User: The target is a YdhG-like domain-containing protein: MKIDPEILEYNRAQPGEYQQVCDILFREISANLPEAENKIWHAHPVWFLDKNPIVGYSKQKKGIRLMFWSGADFDEDDLSERGKKFKDASIFFTSVKQINVDDLIRWIQKSRDIQWDYKNLVKRKGVLERLK

The starting antibody Fv, numbered sequentially along each chain, is: VH: QVELVQSGAEVKKPGESLKISCKGSGYKFANYVIGWVRQAPGKGLEWMGIIQPYSGVARYSPSFQGQVTISADKSISTAYLQWSSLKASDTAMYYCARRPRKLSGGYFDYWGQGTLVTVSS VL: DIALTQPASVSGSPGQSITISCTGTSSDTRYELIFSWYQQHPGKAPKLMIYEDTKRPSGVSNRFSGSKSGNTASLTISGLQAEDEADYYCSSSLFLSTTMVFGGGTKLTVL

This is the structural model for those sequences.
Amino acid sequence: MKIDPEILEYNRAQPGEYQQVCDILFREISANLPEAENKIWHAHPVWFLDKNPIVGYSKQKKGIRLMFWSGADFDEDDLSERGKKFKDASIFFTSVKQINVDDLIRWIQKSRDIQWDYKNLVKRKGVLERLK
Amino acid sequence: QVELVQSGAEVKKPGESLKISCKGSGYKFANYVIGWVRQAPGKGLEWMGIIQPYSGVARYSPSFQGQVTISADKSISTAYLQWSSLKASDTAMYYCARRPRKLSGGYFDYWGQGTLVTVSS
Amino acid sequence: DIALTQPASVSGSPGQSITISCTGTSSDTRYELIFSWYQQHPGKAPKLMIYEDTKRPSGVSNRFSGSKSGNTASLTISGLQAEDEADYYCSSSLFLSTTMVFGGGTKLTVL
């Protein structure tokens, strides 16, 4: 598995417990999505399958946001922060105690099975189509 | 209302195979971890392992790794506990239980009624 | 690795308050243990009484309360009633571990 060292730098830059949250998310996503390309994209860590963005996390005012680009269709109530225009869904963590590893594993598996085609969004002039 | 209904009591001999079941209803079965807990006669509760039915991933207590198989069929909302070769020491009550999704390492909020397994010559 | 220790038995009279302790040890000191408590009457399945150290599920009497200090959890039953006579189990896990552990159980006798 190839790791973008800029992701590790991103994680180390986070204040207090947020660094630990990022480290756990990085470890679990990498372990459960080993085939994905990973990099800093739009200023935060993102994982891709066949160039399609799948999952990422970012520090925001409310906490560490874990976002699945196709998460709106996962049928997951805890992914409660939904985008209005697209199919993204998110959860915020302020503490490592809020992270459920079994939820992460399930969400990551759903993200393989359920994908909207973000990689072609610009080519399709903002029209998001279902890939899987 | 969440409900877990287990298969009926079993009387078996050593060396026989067995598969017991736990059917969930009243919730989205595939989204919740199911655990199995053993209670030998007159003894306490022992965690055996869990399964995530959506992914099919099972995890075992070290004491039970290689001793049992935990599986699920999400299409019929059912989890299973299976032995290939029963021993007399497998005589116990076996419970399935559901784990809510909110906290890693969790707790069990709903329990099945139990399946008594008796293994004797 | 987590190990949980409970007293083998406790007793109280109707109307009294009693406390059952559960002391945990863990090889991983980075994270606190998070405790739950279960009540089991003879021949019945366990019932969740307390989760996340202090929270009660819907339908559990407010006579049951949980607390934690360090790695020692306590279940307190106020206004003790005859039907509270049962076995009580604490349980815990490490945050990132899939391993879950039960204490040995405490028999509560109501005299």
């Amino acid at each position: 598995m190839k790791i973008d060292p800029e992701i590790l730098e991103y994680n180390r830059a986070q204040p207090g417990e947020y660094q630990q949250v990022c480290d756990i998310l990085f470890r679990e996503i990498s372990a459960n999505l080993p085939e994905a390309e990973n990099k800093i994209w739009h200023a935060h860590p993102v994982w891709f399958l066949d160039k399609n963005p799948i999952v990422g996390y970012s520090k925001q005012k409310k906490g560490i946001r874990l976002m699945f680009w196709s998460g709106a269709d996962f049928d997951e109530d805890d992914l409660s922060e939904r985008g209005k225009k697209f199919k993204d869904a998110s959860i915020f963590f302020t503490s490592v105690k809020q992270i459920n590893v079994d939820d992460l594993i399930r969400w990551i598996q759903k993200s393989r099975d359920i994908q909207w085609d973000y990689k072609n969004l610009v080519k399709r002039k903002g029209v998001l189509e279902r890939l899987k | 209302q969440v409900e877990l209904v287990q298969s009926g009591a079993e009387v078996k001999k050593p060396g026989e195979s067995l598969k017991i079941s736990c059917k969930g209803s009243g919730y989205k079965f595939a989204n919740y971890v199911i655990g199995w807990v053993r209670q030998a006669p007159g003894k306490g509760l022992e965690w055996m392992g869990i399964i995530q039915p959506y992914s099919g991933v099972a995890r075992y207590s070290p004491s039970f790794q290689g001793q049992v198989t935990i599986s699920a069929d999400k299409s019929i909302s059912t989890a299973y506990l299976q032995w290939s070769s029963l021993k007399a020491s497998d005589t116990a009550m076996y419970y399935c239980a559901r784990r809510p999704r909110k906290l890693s390492g969790g707790y069990f909020d709903y329990w099945g009624q139990g399946t008594l397994v008796t293994v004797s010559s | 690795d987590i190990a949980l220790t409970q007293p083998a038995s406790v007793s109280g009279s109707p109307g009294q308050s009693i406390t059952i302790s559960c002391t945990g040890t863990s090889s991983d000191t980075r994270y606190e243990l998070i405790f739950s408590w279960y009540q089991q009457h003879p021949g019945k399945a366990p019932k969740l009484m307390i989760y996340e150290d202090t929270k009660r599920p819907s339908g559990v009497s407010n006579r049951f309360s949980g607390s934690k200090s360090g790695n020692t959890a306590s279940l307190t039953i106020s206004g003790l009633q005859a039907e509270d006579e049962a076995d009580y189990y604490c349980s815990s896990s490490l945050f990132l571990s899939t391993t879950m552990v039960f204490g040995g159980g405490t028999k509560l006798t109501v005299l």

Model: All structures and binding effects described here are computed, and however plausible, they are not measurements.

User: What does lysine in place of heavy-chain Val33 do?

Model: It is predicted to weaken binding. The valine rests against the target's Asp102. Lysine could in principle pair with that acid, but the mutant cannot be placed reliably on the target, so its contacts offer no explanation. Val33 stays.

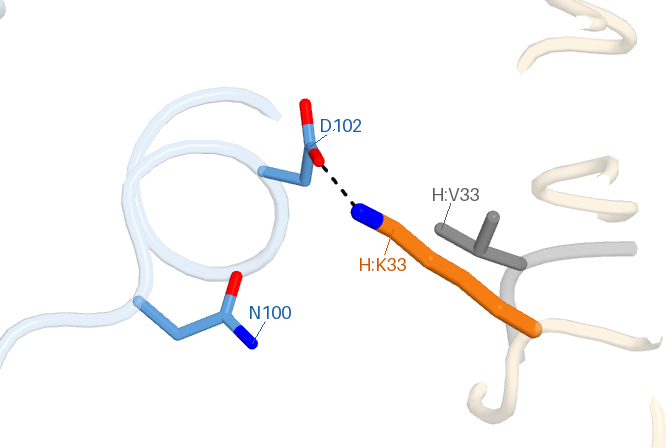
Lysine in place of heavy-chain Val33, with the old side chain gray, the new one orange, and target Asn100 and Asp102 blue. In every panel, a dashed line is a polar contact in that particular model; the text follows the consensus of the predictions, so the two can differ.

User: And lysine in place of heavy-chain Ile50?

Model: Computed binding goes up. Isoleucine only grazes the target's Asp102, whereas lysine forms a salt bridge with it, and that pairing of opposite charges probably accounts for the gain. This mutant becomes the best design so far.

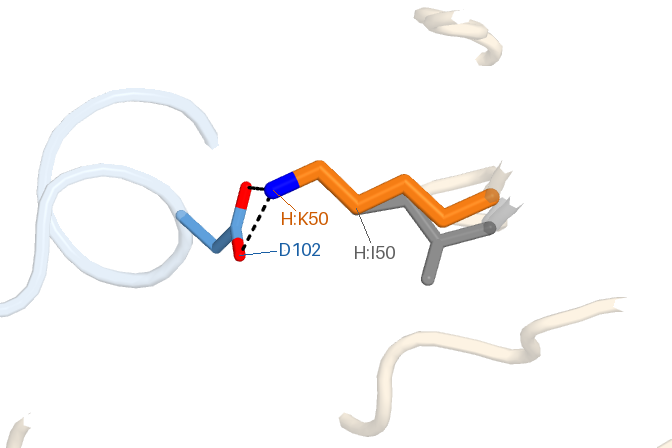
Lysine in place of heavy-chain Ile50, with target Asp102.

User: What about glycines in place of heavy-chain Lys102 and Leu103?

Model: Predicted affinity increases greatly, and both changes are carried forward. In this CDR-H3 loop, Lys102 forms a salt bridge with the target's Asp78, while Gly102 instead makes backbone hydrogen bonds to target Asn100 and Asp103. Position 103 makes only faint contact either way. Heavy-chain Arg101 also switches its salt bridge from target Glu76 to Asp78. Glycine may let the backbone settle closer to the target, though this mutant cannot separate the two changes.

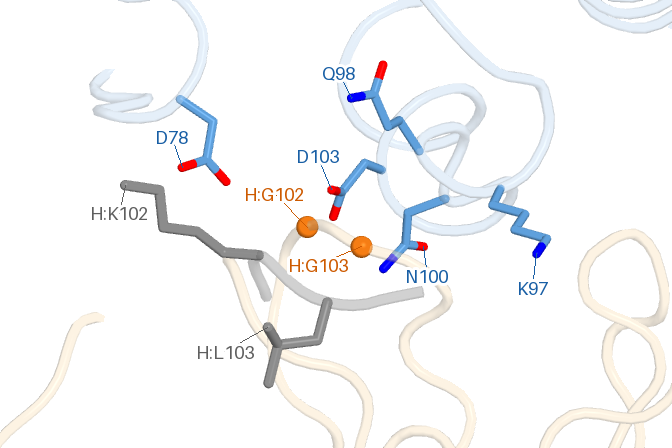
Glycines in place of heavy-chain Lys102 and Leu103, with target Asp78, Asn100 and Asp103.

User: How do valine in place of heavy-chain Gln52 and histidine in place of heavy-chain Tyr54 fare?

Model: Together they are predicted to be very damaging, so neither is kept. These CDR-H2 residues face a target helix. Gln52 hydrogen-bonds to the backbone of target Asp102 and lies against Arg106, but valine has no lasting contact. Histidine retains tyrosine's packing against target Arg106 and Lys110, yet loses Gln109 and the hydrogen bond to Asp113. The shorter side chains probably cannot reach those polar partners, although each one's share of the loss is unknown.

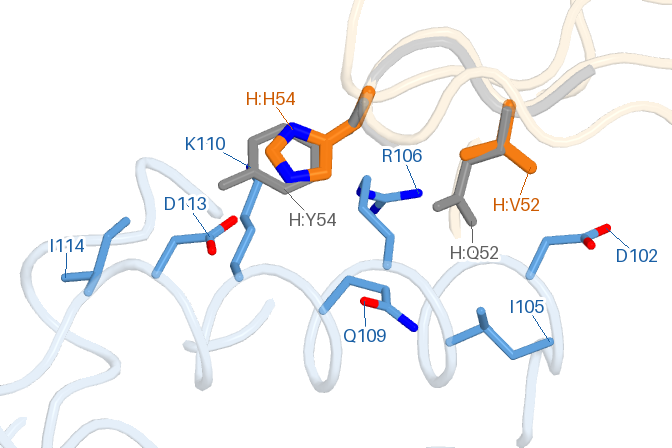
Valine and histidine in place of heavy-chain Gln52 and Tyr54, with target Asp102, Arg106, Lys110 and Asp113.

User: What happens with isoleucine in place of heavy-chain Val57?

Model: Computed binding is about level with the best design so far. Valine has no consistent partner, and isoleucine just brushes the target's Gln109. Elsewhere, light-chain Phe95 shifts from target Ile24 to Lys97. Val57 is retained.

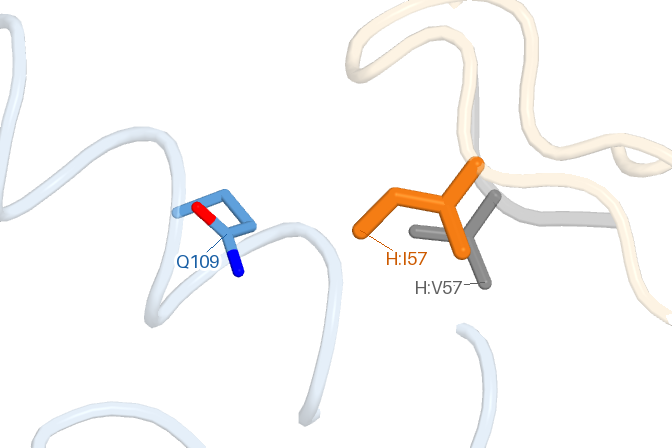
Isoleucine in place of heavy-chain Val57, with target Gln109.

User: And glutamine in place of heavy-chain Gly102, with valine in place of light-chain Leu96?

Model: This pair is expected to hurt badly and is dropped. Glutamine leans on the target's Asp78 but lacks glycine's backbone hydrogen bonds to Asn100 and Asp103. Leucine's packing against target Ile24 fades to a glancing contact with valine. Either loss could be responsible.

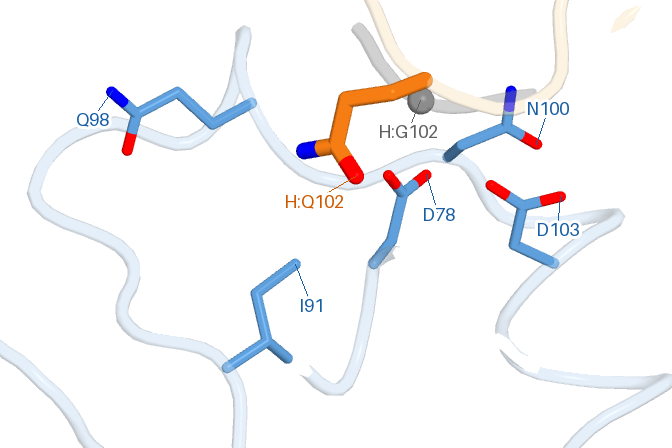
Glutamine in place of heavy-chain Gly102, with target Asp78, Asn100 and Asp103.

User: What does glutamine in place of heavy-chain Gly102 do alone?

Model: Predicted affinity decreases sharply. The backbone bonds to target Asn100 and Asp103 disappear, and glutamine finds no stable partner. Heavy-chain Arg101 regains a salt bridge with target Glu76, apparently without compensating. This change alone could therefore explain the previous mutant's result. Gly102 stays.

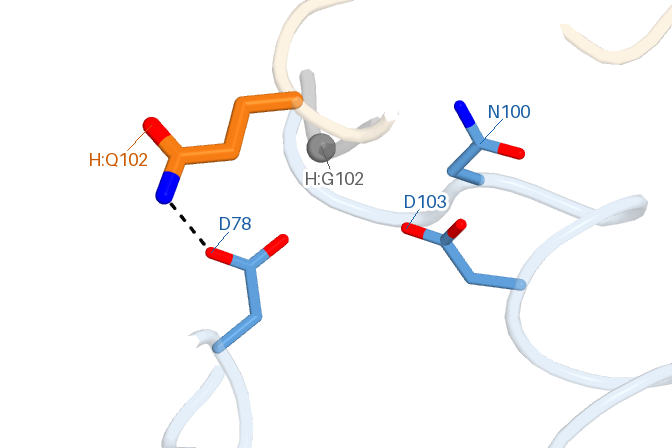
Glutamine in place of heavy-chain Gly102, shown with target Asp78, Asn100 and Asp103.

User: What about leucine in place of light-chain Phe95 and glycine in place of light-chain Leu96?

Model: The pair is predicted to be tolerated, with no clear gain. Both CDR-L3 positions give up packing against the target's Ile24. Leu95 sits against target Val96 and Lys97, and the Gly96 backbone hydrogen-bonds to Arg27. Backbone bonds also appear from heavy-chain Pro100 to target Asn100 and from light-chain Arg30 to target Gln20, while some heavy-chain contact with target Asp75 is lost. The gains and losses may cancel, and neither change is adopted.

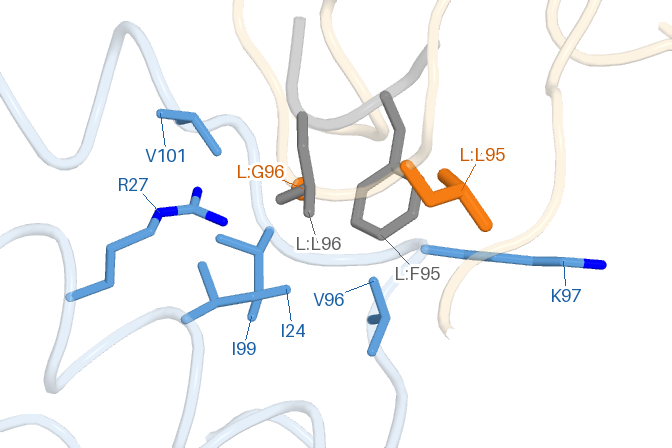
Leucine and glycine in place of light-chain Phe95 and Leu96, with target Ile24, Arg27, Val96 and Lys97.

User: How does alanine in place of heavy-chain Gly102 fare?

Model: Computed binding goes down steeply, so glycine remains. Adding just a methyl group removes the backbone bonds to target Asn100 and Asp103, and alanine makes no dependable contact. This suggests that the loop needs either a backbone shape that glycine adopts easily or an approach too close for any side chain.

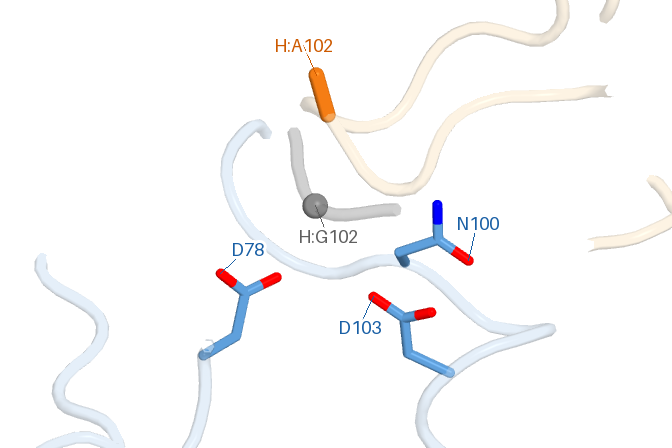
Alanine in place of heavy-chain Gly102, with target Asp78, Asn100 and Asp103.

User: And tyrosine in place of heavy-chain Gly103?

Model: Predicted affinity is essentially unchanged. Glycine skims the target from Lys97 to Asn100, and tyrosine only skims Lys97 and Gln98. Unlike its neighbour, this position seems to have room for a large ring but little use for one. Gly103 is kept.

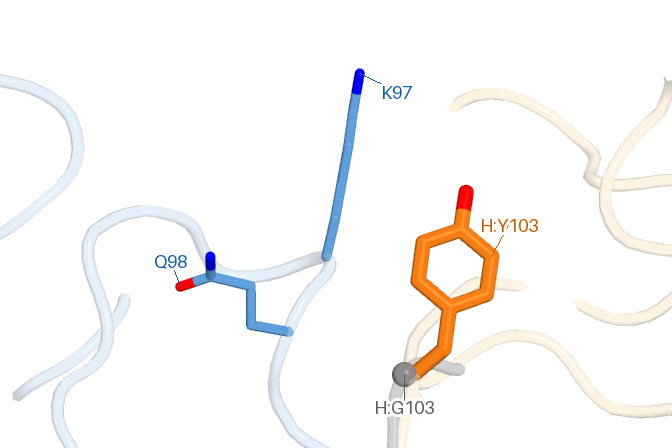
Tyrosine in place of heavy-chain Gly103, with target Lys97 and Gln98.

User: What does glutamine in place of light-chain Glu32 do?

Model: It is expected to be neutral. Glutamate lies against the target's Lys97 and forms a salt bridge with it, while glutamine holds no persistent contact. That bridge apparently adds little, perhaps because water competes for both charges. The best design so far keeps Glu32.

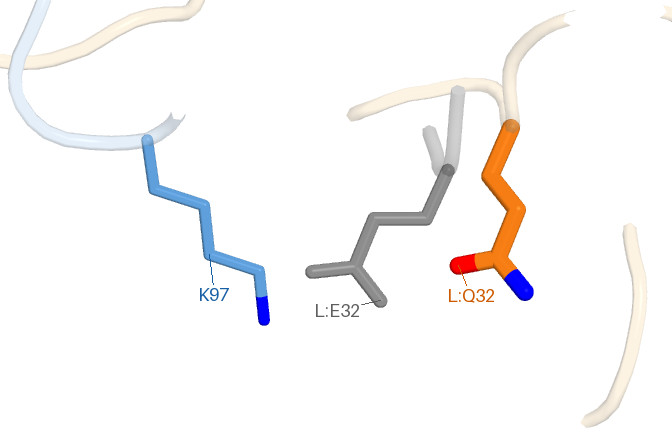
Glutamine in place of light-chain Glu32, with target Lys97.

User: What about isoleucine in place of heavy-chain Lys50, with glycine in place of light-chain Leu96?

Model: The combination is predicted to be advantageous and becomes the best design so far. Restoring isoleucine gives up the salt bridge to target Asp102, and glycine trades packing against target Ile24 for a backbone hydrogen bond to Arg27. In the heavy chain, Gln52 now meets target Ile105, Ser55 hydrogen-bonds to target Gln109, and the Pro100 backbone bonds to target Asn100. Some contacts with target Asp75 and Asp78 are lost.

Since Lys50 is favorable in the earlier mutant, the gain may come from glycine letting the interface resettle. However, Gly96 never appears as a single change, and it gives no gain alongside light-chain Leu95, so the credit belongs to the pair.

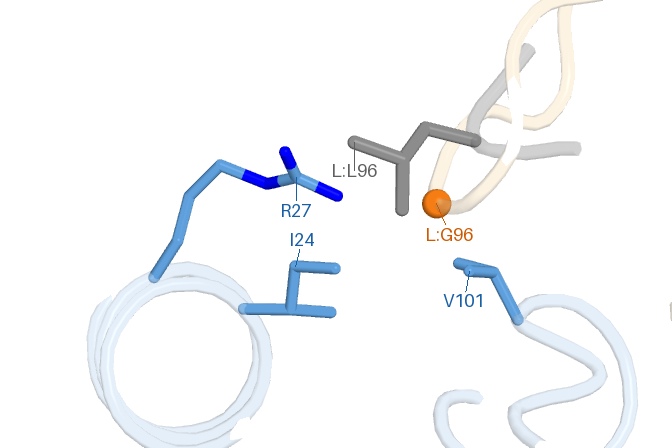
Glycine in place of light-chain Leu96, with target Ile24, Arg27 and Val101.

User: On this background, what does isoleucine in place of heavy-chain Val57 do?

Model: Computed binding hardly moves. Isoleucine presses against the target's Gln109, which valine only grazes, but heavy-chain Ser55 loses its hydrogen bond to that same residue. It looks like an even exchange, and Val57 stays.

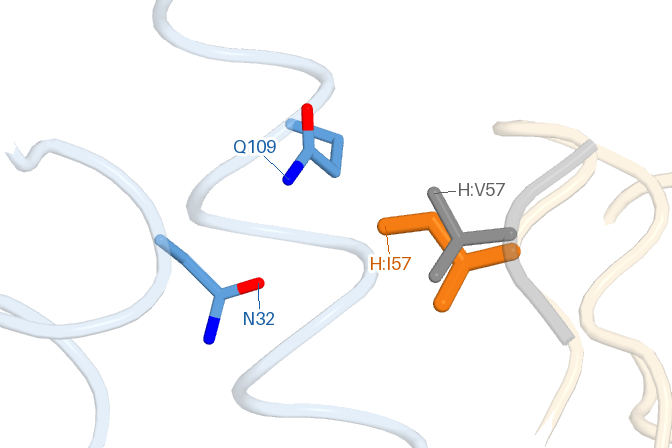
Isoleucine in place of heavy-chain Val57, with target Asn32 and Gln109.

User: And asparagine in place of heavy-chain Gly102, with tyrosine in place of heavy-chain Ser104?

Model: They are predicted to weaken binding greatly, and neither is kept. Asparagine hydrogen-bonds to target Asp78 and preserves the backbone bond to Asp103, but loses the one to Asn100. Tyrosine, like serine, makes only marginal contact, and the heavy-chain Ser55 bond to target Gln109 disappears. Losing Gly102 is the likelier cause given its other replacements, though tyrosine may contribute.

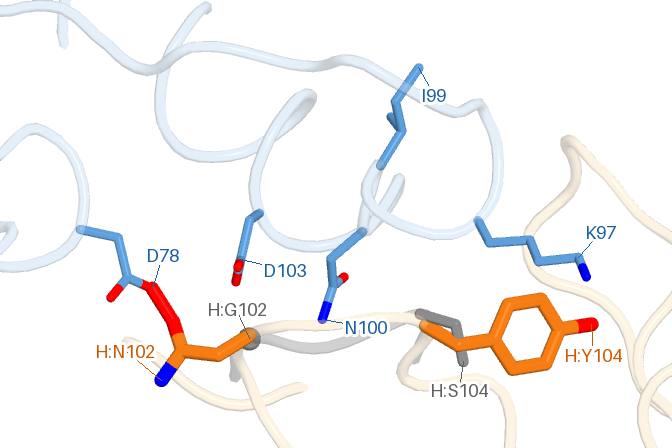
Asparagine and tyrosine in place of heavy-chain Gly102 and Ser104, with target Asp78, Lys97, Asn100 and Asp103.

User: Which design is best overall, and what does this target want from a binder?

Model: The best has glycines in place of heavy-chain Lys102, heavy-chain Leu103 and light-chain Leu96, with the original heavy-chain Ile50. Its interface is modelled with confidence, and its predicted binding is far stronger than the starting design's.

Its sequence is: VH: QVELVQSGAEVKKPGESLKISCKGSGYKFANYVIGWVRQAPGKGLEWMGIIQPYSGVARYSPSFQGQVTISADKSISTAYLQWSSLKASDTAMYYCARRPRGGSGGYFDYWGQGTLVTVSS VL: DIALTQPASVSGSPGQSITISCTGTSSDTRYELIFSWYQQHPGKAPKLMIYEDTKRPSGVSNRFSGSKSGNTASLTISGLQAEDEADYYCSSSLFGSTTMVFGGGTKLTVL

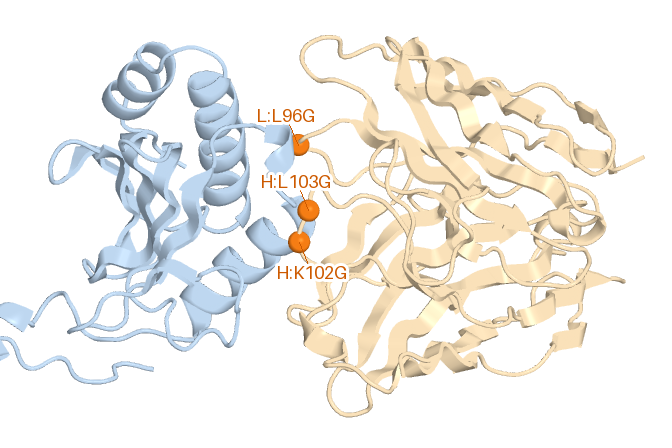
The whole final complex, with the target pale blue, the binder pale orange and side chains that differ from the start as orange spheres.

Most clearly, the predictions favor glycine at heavy-chain 102, with its backbone bonded to target Asn100 and Asp103. They also favor the long, hydrogen-bonding side chains of heavy-chain Gln52 and Tyr54 along the target helix from Asp102 to Asp113. Beside target Asp102, the best design keeps a small hydrophobic heavy-chain Val33 and a salt bridge from heavy-chain Arg99, which is never varied. Light-chain Gly96, with its backbone bonded to target Arg27, is favored in combination with light-chain Phe95 and heavy-chain Ile50.

Heavy-chain positions 57 and 103 and light-chain position 32 tolerate the alternatives tried. In the heavy chain, the predictions argue against lysine at 33, shortening 52 and 54 together, and even a small side chain at 102.